The target is a DUF4114 domain-containing protein from Pedobacter sp.

Target sequence: MKNYKFCLLLLPFALSSCKKPAKETSTPIEFPTTSYTYLGAYDDQGKPILLEKDVISASLNDNIKATLPEHINITTTHPEFIKDADLVITTKSDVYITFVSERTGFSNSIGYYMYKTGSPPVKPADIQNVNFIFPNASSNDGGTLMSGDKVKLGTFDPGVSIGFVLLNNGWDKVAKVVNKNAPHFCSAKVLNPEDNIQLKPHTILFNYSAENKVMIGFEDTDRSLPECDDDFNDEVIYATFVAK

Starting minibinder, 75 residues: MSPERLARLARRARTMTPRIILYPFGQIQVYLSGKDPETGQPKSYGYQLDARILTDEERAVVDEVARRYEAARAQ

A model of the two together, with the target as the first chain:
Amino acid sequence: MKNYKFCLLLLPFALSSCKKPAKETSTPIEFPTTSYTYLGAYDDQGKPILLEKDVISASLNDNIKATLPEHINITTTHPEFIKDADLVITTKSDVYITFVSERTGFSNSIGYYMYKTGSPPVKPADIQNVNFIFPNASSNDGGTLMSGDKVKLGTFDPGVSIGFVLLNNGWDKVAKVVNKNAPHFCSAKVLNPEDNIQLKPHTILFNYSAENKVMIGFEDTDRSLPECDDDFNDEVIYATFVAK
Amino acid sequence: MSPERLARLARRARTMTPRIILYPFGQIQVYLSGKDPETGQPKSYGYQLDARILTDEERAVVDEVARRYEAARAQ
């Protein structure tokens, strides 16, 4: 085991008092055969240039606060929402993703991948490409994404499915790019790193039927860690569909 | 990070259990867990910093957190 995860890097001056032993390497590269692209252009804060704007209704905000309260373990209150959050396209549709909120100290990146419905990826090597939706899904600490910021993923035919991936702290604010080696947590639990299968899910999925919104919440931390509070609201987005 | 967020990290870190991760690319993640000194309830907090652009104030906080983490692991 790489037992020097903390203080493994000798910062020239900031952590000199740590007196680290031998340097340890970071976690293995998550998706070593995956290519990464950006859905569109983005600014220096990682915010997409081409954005539409939704108004997040008071009723939806109230629903989210009631459903995904901060620091409340969703596994006890809404275990039925803990499931794979992949989208199945059954009618040719324009698909949009809207950022709602974040409750995290990290500048996460959110991307998507596609596959033929019924043939989901079961390991990282099955994902040929991840397309980043929000390079920096953050509203603070240098992030400027705002609630209601909406992007069009594209037009999708029936028989296509869409999976999501969160890269924990994936936004590199120095290099102004997504760090593709950051930890990956996918909407499909089978792709997630936890050894305990009960801890593999990193998304919740529920419908807000009053407004035809598919709500997706993410847990951005390895769920085997004691620091994970399982509130699944670290990033909240919704999907909407416009039939073509 | 903002001075207010850094002060909160430093205050919580005095009593909460720290874990710090240093990534090869310069990113730093700090986790605090345990009894929240402000509410008395079990809480978890996550913070990010970056070694490539660390301010003097951030460096002081990170060094203290790292020292406490290493001291706890030595037991």

All structures and binding changes described here are computational predictions, and none has been measured.

## Variant 1: K43R

With K43R, predicted binding comes out stronger than for the starting design, our first reference. Lys43 sits in a binder loop and rests against the target's His71, and Arg43 keeps the same partner while the binder's position shifts. Arginine's flat guanidinium group can lie well against a histidine ring, but no new contact appears, so the cause of the gain is uncertain. This variant becomes the reference.

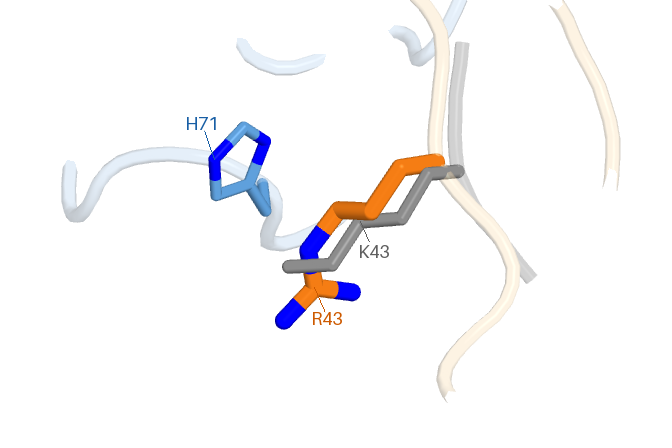
K43R beside the target's His71, with the old side chain in gray, the new one in orange and target residues in blue. Throughout, dashed lines are the polar contacts of just the one model drawn; only those that persist from model to model count as bonds in the text.

## Variant 2: Q27N and Q41E

The prediction for Q27N together with Q41E is strongly unfavorable. In the reference, Gln27 on the binder's second strand hydrogen-bonds to the target's Asn169 backbone, Trp171 and Asn179, while Gln41, in a loop, has no lasting target contact. The variant cannot be placed reliably on the target. Asparagine may be too short to maintain that network, or the added negative charge may be unwelcome, but the two effects cannot be separated here. Neither mutation is kept.

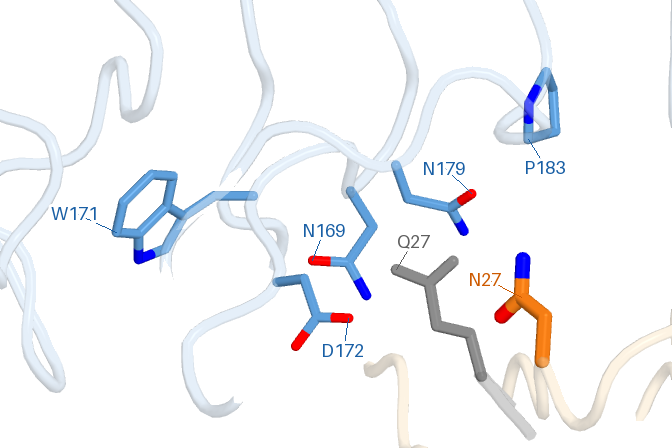
Q27N with target residues including Asn169, Trp171 and Asn179.

## Variant 3: G46S

When G46S is introduced into the reference, predicted binding declines sharply. Gly46, on the binder's third strand, only grazes the target's Gly105 and Phe106, and with serine there is no dependable bound structure. One possibility is that a polar hydroxyl finds no partner so close to the aromatic ring. Glycine stays.

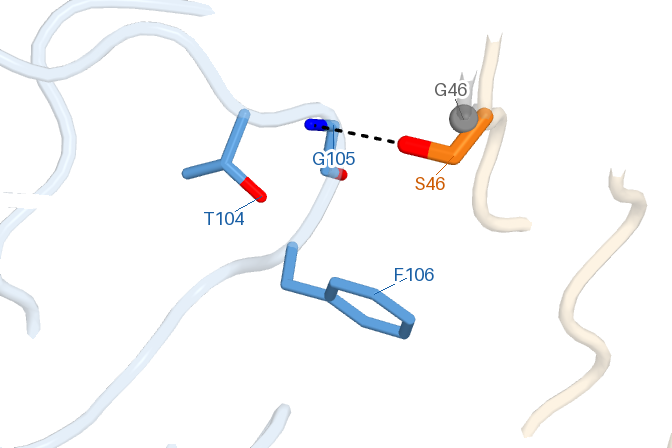
G46S next to the target's Thr104, Gly105 and Phe106.

## Variant 4: R19Y and S33N

Carrying R19Y and S33N, the modelled complex appears far less stable than the reference. Arg19 on the binder's first strand forms a salt bridge with the target's Glu227, and Ser33 on the second strand lies against the same glutamate. The variant's placement is too uncertain to read new contacts. Tyrosine cannot replace a positive charge, making the lost salt bridge a plausible cause, though Asn33 may contribute. Both mutations are dropped.

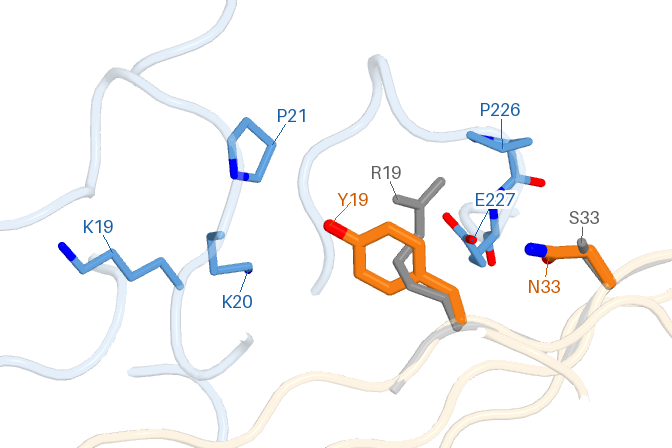
R19Y and S33N laid onto the reference's pose, with target residues including Pro226 and Glu227.

## Variant 5: Q29N and S33R

With Q29N and S33R, predicted binding comes out much stronger than for the reference. Both positions are on the binder's second strand. Gln29 lay against the target's Phe106 and hydrogen-bonded to Asn168. The shorter Asn29 does both and adds a hydrogen bond to Asn169. Ser33 simply touched the target's Glu227, whereas Arg33 forms a salt bridge with it and also reaches Pro226.

The binder settles differently, bringing its Arg19 against the target's Leu225 and its Tyr23 against Pro183, while its Gln48 gives up a backbone hydrogen bond to Gly105. Each mutation makes chemical sense, one pairing amides and the other pairing opposite charges, but their shares of the gain are unknown. Both pass into the new reference.

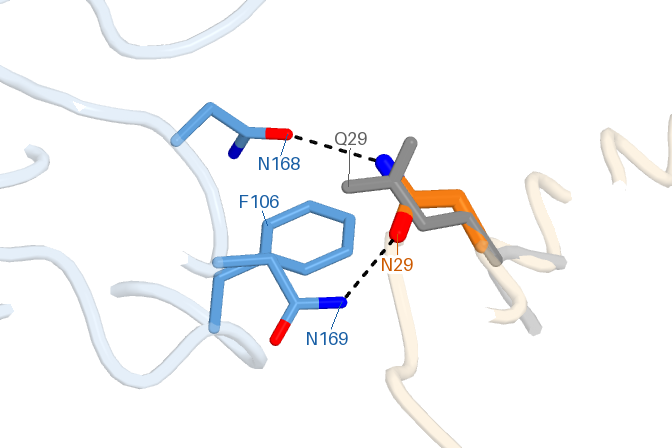
Q29N among the target's Phe106, Asn168 and Asn169.

## Variant 6: L54P

L54P is predicted to be very unfavorable for binding. Neither leucine nor proline at this binder loop position makes a consistent target contact, so contacts do not explain the result. Proline restricts the backbone and might disturb the neighboring Arg52 and Ile53, which do meet the target. The binder shifts, and the mutation is discarded.

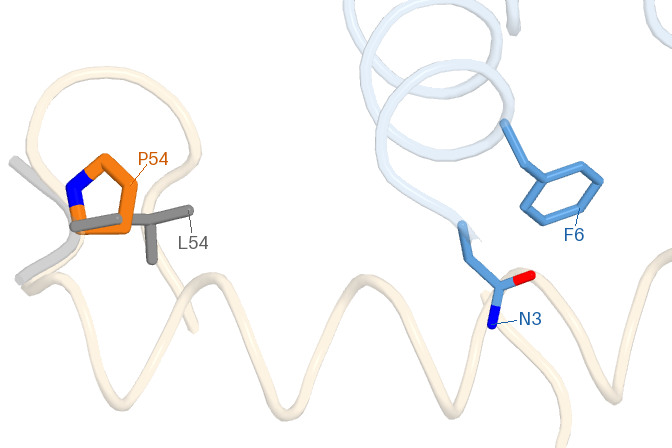
L54P with the target's Asn3 and Phe6.

## Variant 7: Y31K

When Y31K is introduced into the reference, predicted binding falls steeply. Tyr31, in the binder's second strand, nestles among the target's Phe106, Thr221, Leu225 and Glu227. With lysine, no convincing bound arrangement emerges. A positive charge might seem attractive near Glu227, but a thin, flexible chain probably cannot replace a broad ring against phenylalanine and leucine. Tyr31 is retained.

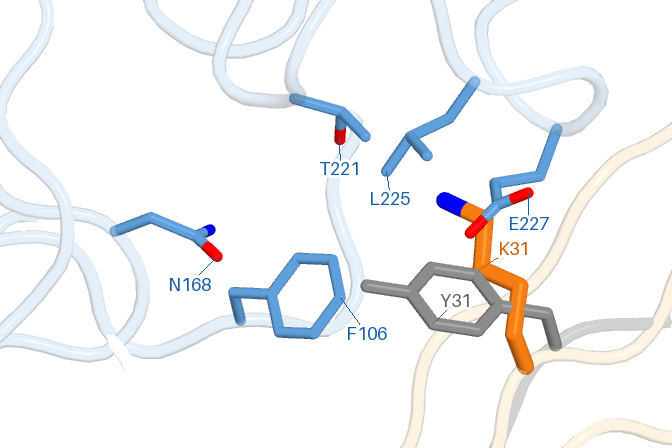
Y31K with target residues including Phe106, Thr221, Leu225 and Glu227.

## Variant 8: R43K

Carrying R43K, the modelled complex appears about as stable as the reference. This reverses the first mutation, and lysine again rests on the target's His71. The binder moves, and its Gln27 picks up a hydrogen bond to the target's Asn179. Arginine's earlier advantage thus seems to depend on the rest of the interface. The reference keeps Arg43.

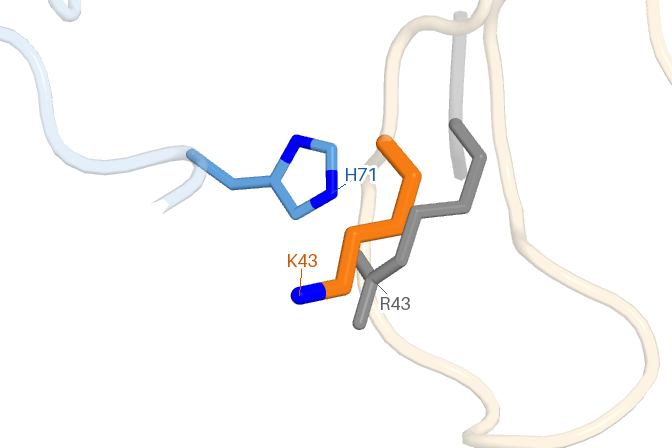
R43K beside the target's His71.

## Variant 9: L22I and Y23R

With L22I and Y23R, predicted binding comes out about equal to the reference. On the binder's first strand, Leu22 brushes the target's Glu24 and Thr25, a marginal contact that Ile22 loses. Arg23 takes over from tyrosine against the target's Pro183 as the binder shifts. That contact apparently needs no aromatic ring, although the mutations could be offsetting each other. The reference is unchanged.

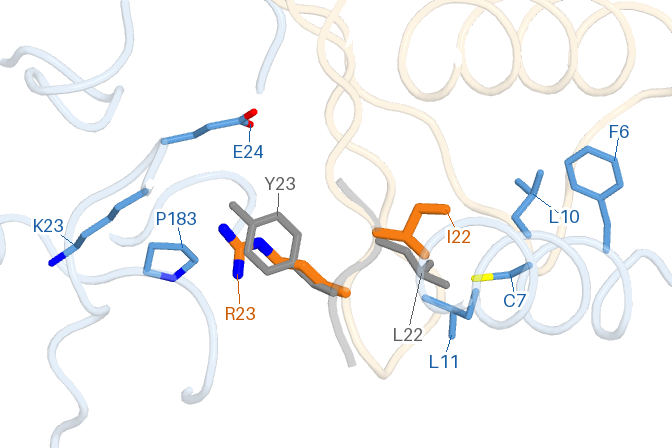
L22I and Y23R with target residues including Glu24 and Pro183.

## Variant 10: R19K and R43Y

For R19K combined with R43Y, the predicted effect is heavily unfavorable. The binder's Lys19 preserves the salt bridge to the target's Glu227 but loses arginine's contact with Leu225. Tyr43 still lies against the target's His71, now without a positive charge, and the binder repositions. Arginine's reach may matter at 19, or position 43 may prefer the long, basic side chains it has tolerated so far. Either could account for the loss, and neither mutation is kept.

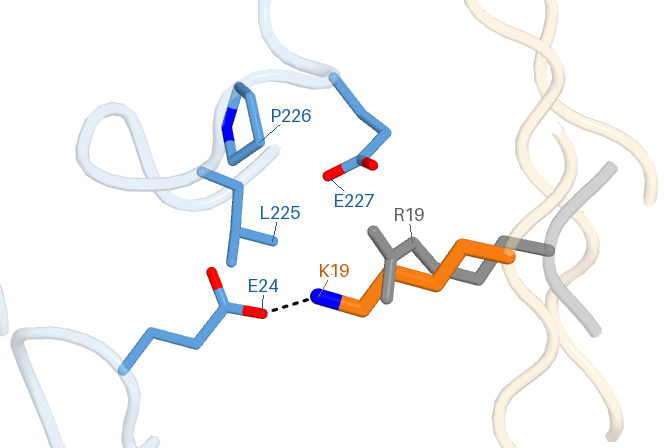
R19K near the target's Glu24, Leu225, Pro226 and Glu227.

## Variant 11: A51P and R52L

When A51P and R52L are introduced into the reference, predicted binding drops a long way. In this binder loop, Ala51 has no regular target partner, while Arg52 forms a salt bridge with the target's Asp172 and leans on Val174. The variant has no trustworthy placement. Leucine removes the charge that pairs with Asp172 and may offset the binder's nearby Asp50, while proline could distort the loop. The blame cannot be divided, and the reference stands.

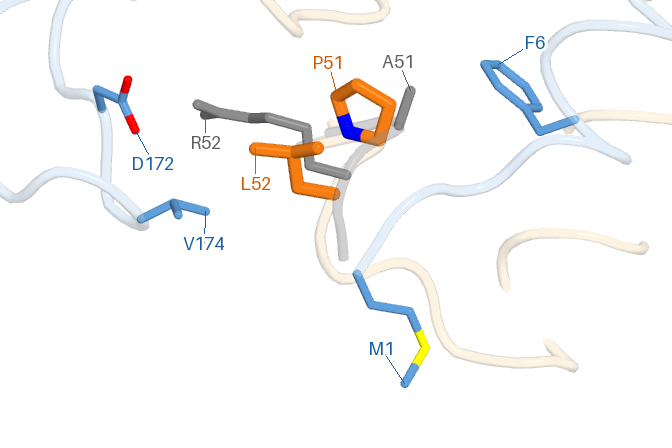
A51P and R52L laid onto the reference's pose, with target residues including Asp172 and Val174.

## Variant 12: Q27N

Carrying Q27N alone, the modelled complex appears more stable than the reference. By now the binder's Gln27 merely rests against the target's Asn169, without the hydrogen bonds it made earlier. Asn27 keeps that contact and adds a hydrogen bond to the Asn169 backbone as the binder adjusts, suggesting that the shorter amide suits the present geometry.

The same mutation was part of the large loss in variant 2, but there it came with Q41E and preceded Q29N and S33R. Either difference could explain the contrast. This variant becomes the reference.

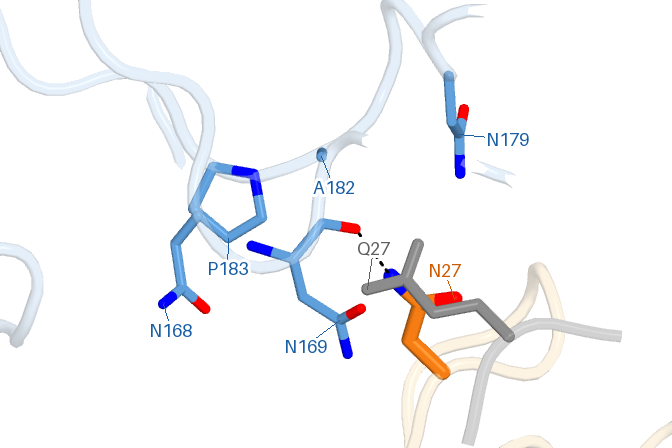
Q27N with target residues including Asn168, Asn169 and Asn179.

## Variant 13: G46A

With G46A, predicted binding comes out level with the reference. The binder shifts, and the new methyl group sits against the target's Phe106, which glycine only skimmed. There is evidently room for a small side chain. Serine's poor showing may therefore reflect its hydroxyl, although it was tried in an earlier reference. Gly46 remains.

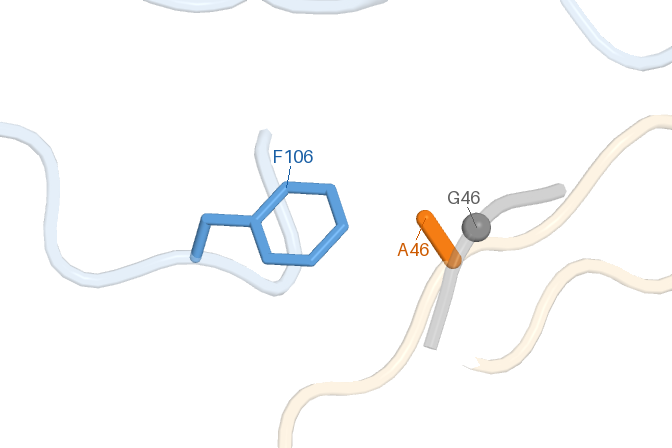
G46A beside the target's Phe106.

## Variant 14: I21L and E70Y

I21L together with E70Y has essentially no predicted effect on binding. On the binder's first strand, Ile21 lightly touches the target's Glu24 and Leu225, and Leu21 is just as peripheral, near Thr25 and Leu225. On the second helix, Glu70 has no persistent target contact and Tyr70 only grazes the target's Cys18. The binder shifts, and its Gln48 loses a hydrogen bond to the target's Ser107. Neither new side chain engages much surface, and neither is carried forward.

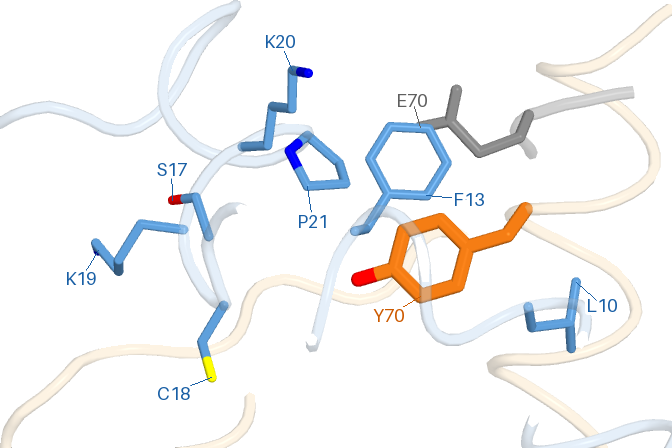
E70Y with target residues including Ser17, Cys18 and Lys19.

## Variant 15: F25D

When F25D is introduced into the reference, predicted binding weakens greatly. Phe25, in a binder loop, lies across the target's Asn179 and Asn181. Asp25 hydrogen-bonds to Asn179 but gives up that broad contact, and the binder moves. The likely lesson is that even polar target residues can be better served by a covering ring than by a small charged group that is costly to strip of water. Phe25 stays.

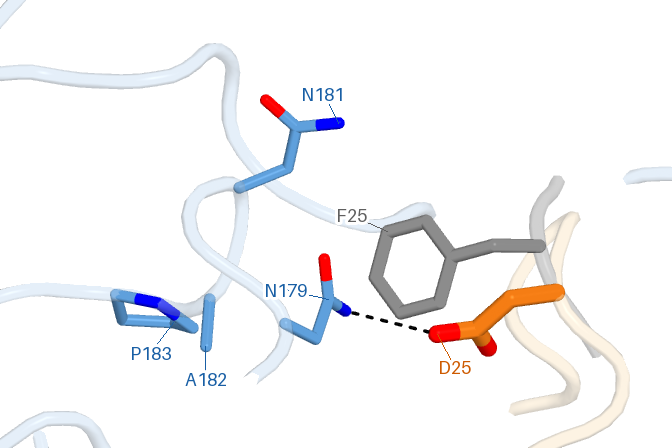
F25D near the target's Asn179, Asn181, Ala182 and Pro183.

## The final design

The best design is variant 12, which carries Q27N, Q29N, S33R and K43R. It is predicted to bind far better than the starting design, with a confidently modelled interface.

Final sequence: MSPERLARLARRARTMTPRIILYPFGNINVYLRGKDPETGQPRSYGYQLDARILTDEERAVVDEVARRYEAARAQ

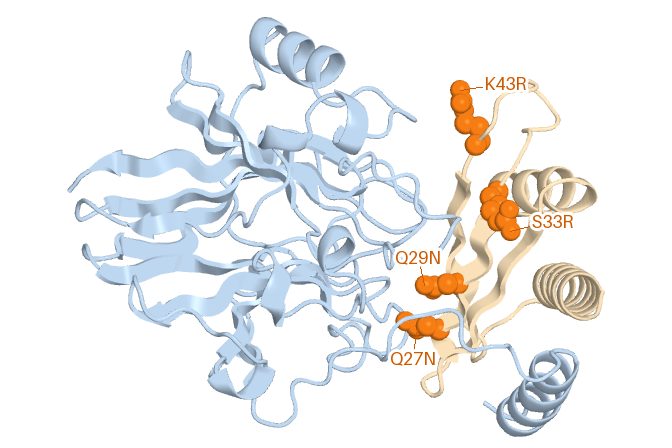
The final complex, with the target in pale blue, the binder in pale orange and side chains that differ from the start as orange spheres.

## What this target wants

The predictions favor a binder that lays its strands against the target's loops. Binder Tyr31 supplies an aromatic ring to the patch around the target's Phe106 and Leu225, and Phe25 supplies another over Asn179 and Asn181. The best design places short amides at binder positions 27 and 29 to hydrogen-bond with the target's Asn168 and Asn169, while Gln48 bonds to Ser107.

The target's acidic residues are met by arginines: binder Arg19 and Arg33 at Glu227, Arg52 at Asp172 and Arg5 at Asp141, though Arg5 was never varied. Binder position 43 accepts arginine or lysine against the target's His71, and position 46 accepts glycine or alanine beside Phe106. Binder positions 21, 22, 23 and 70 look more forgiving.

The predictions argue against replacing the binder's Phe25 or Tyr31 with a charged residue, or putting serine at 46 or proline at 54. They also suggest keeping Arg19 and Arg52, although those were only changed alongside other mutations.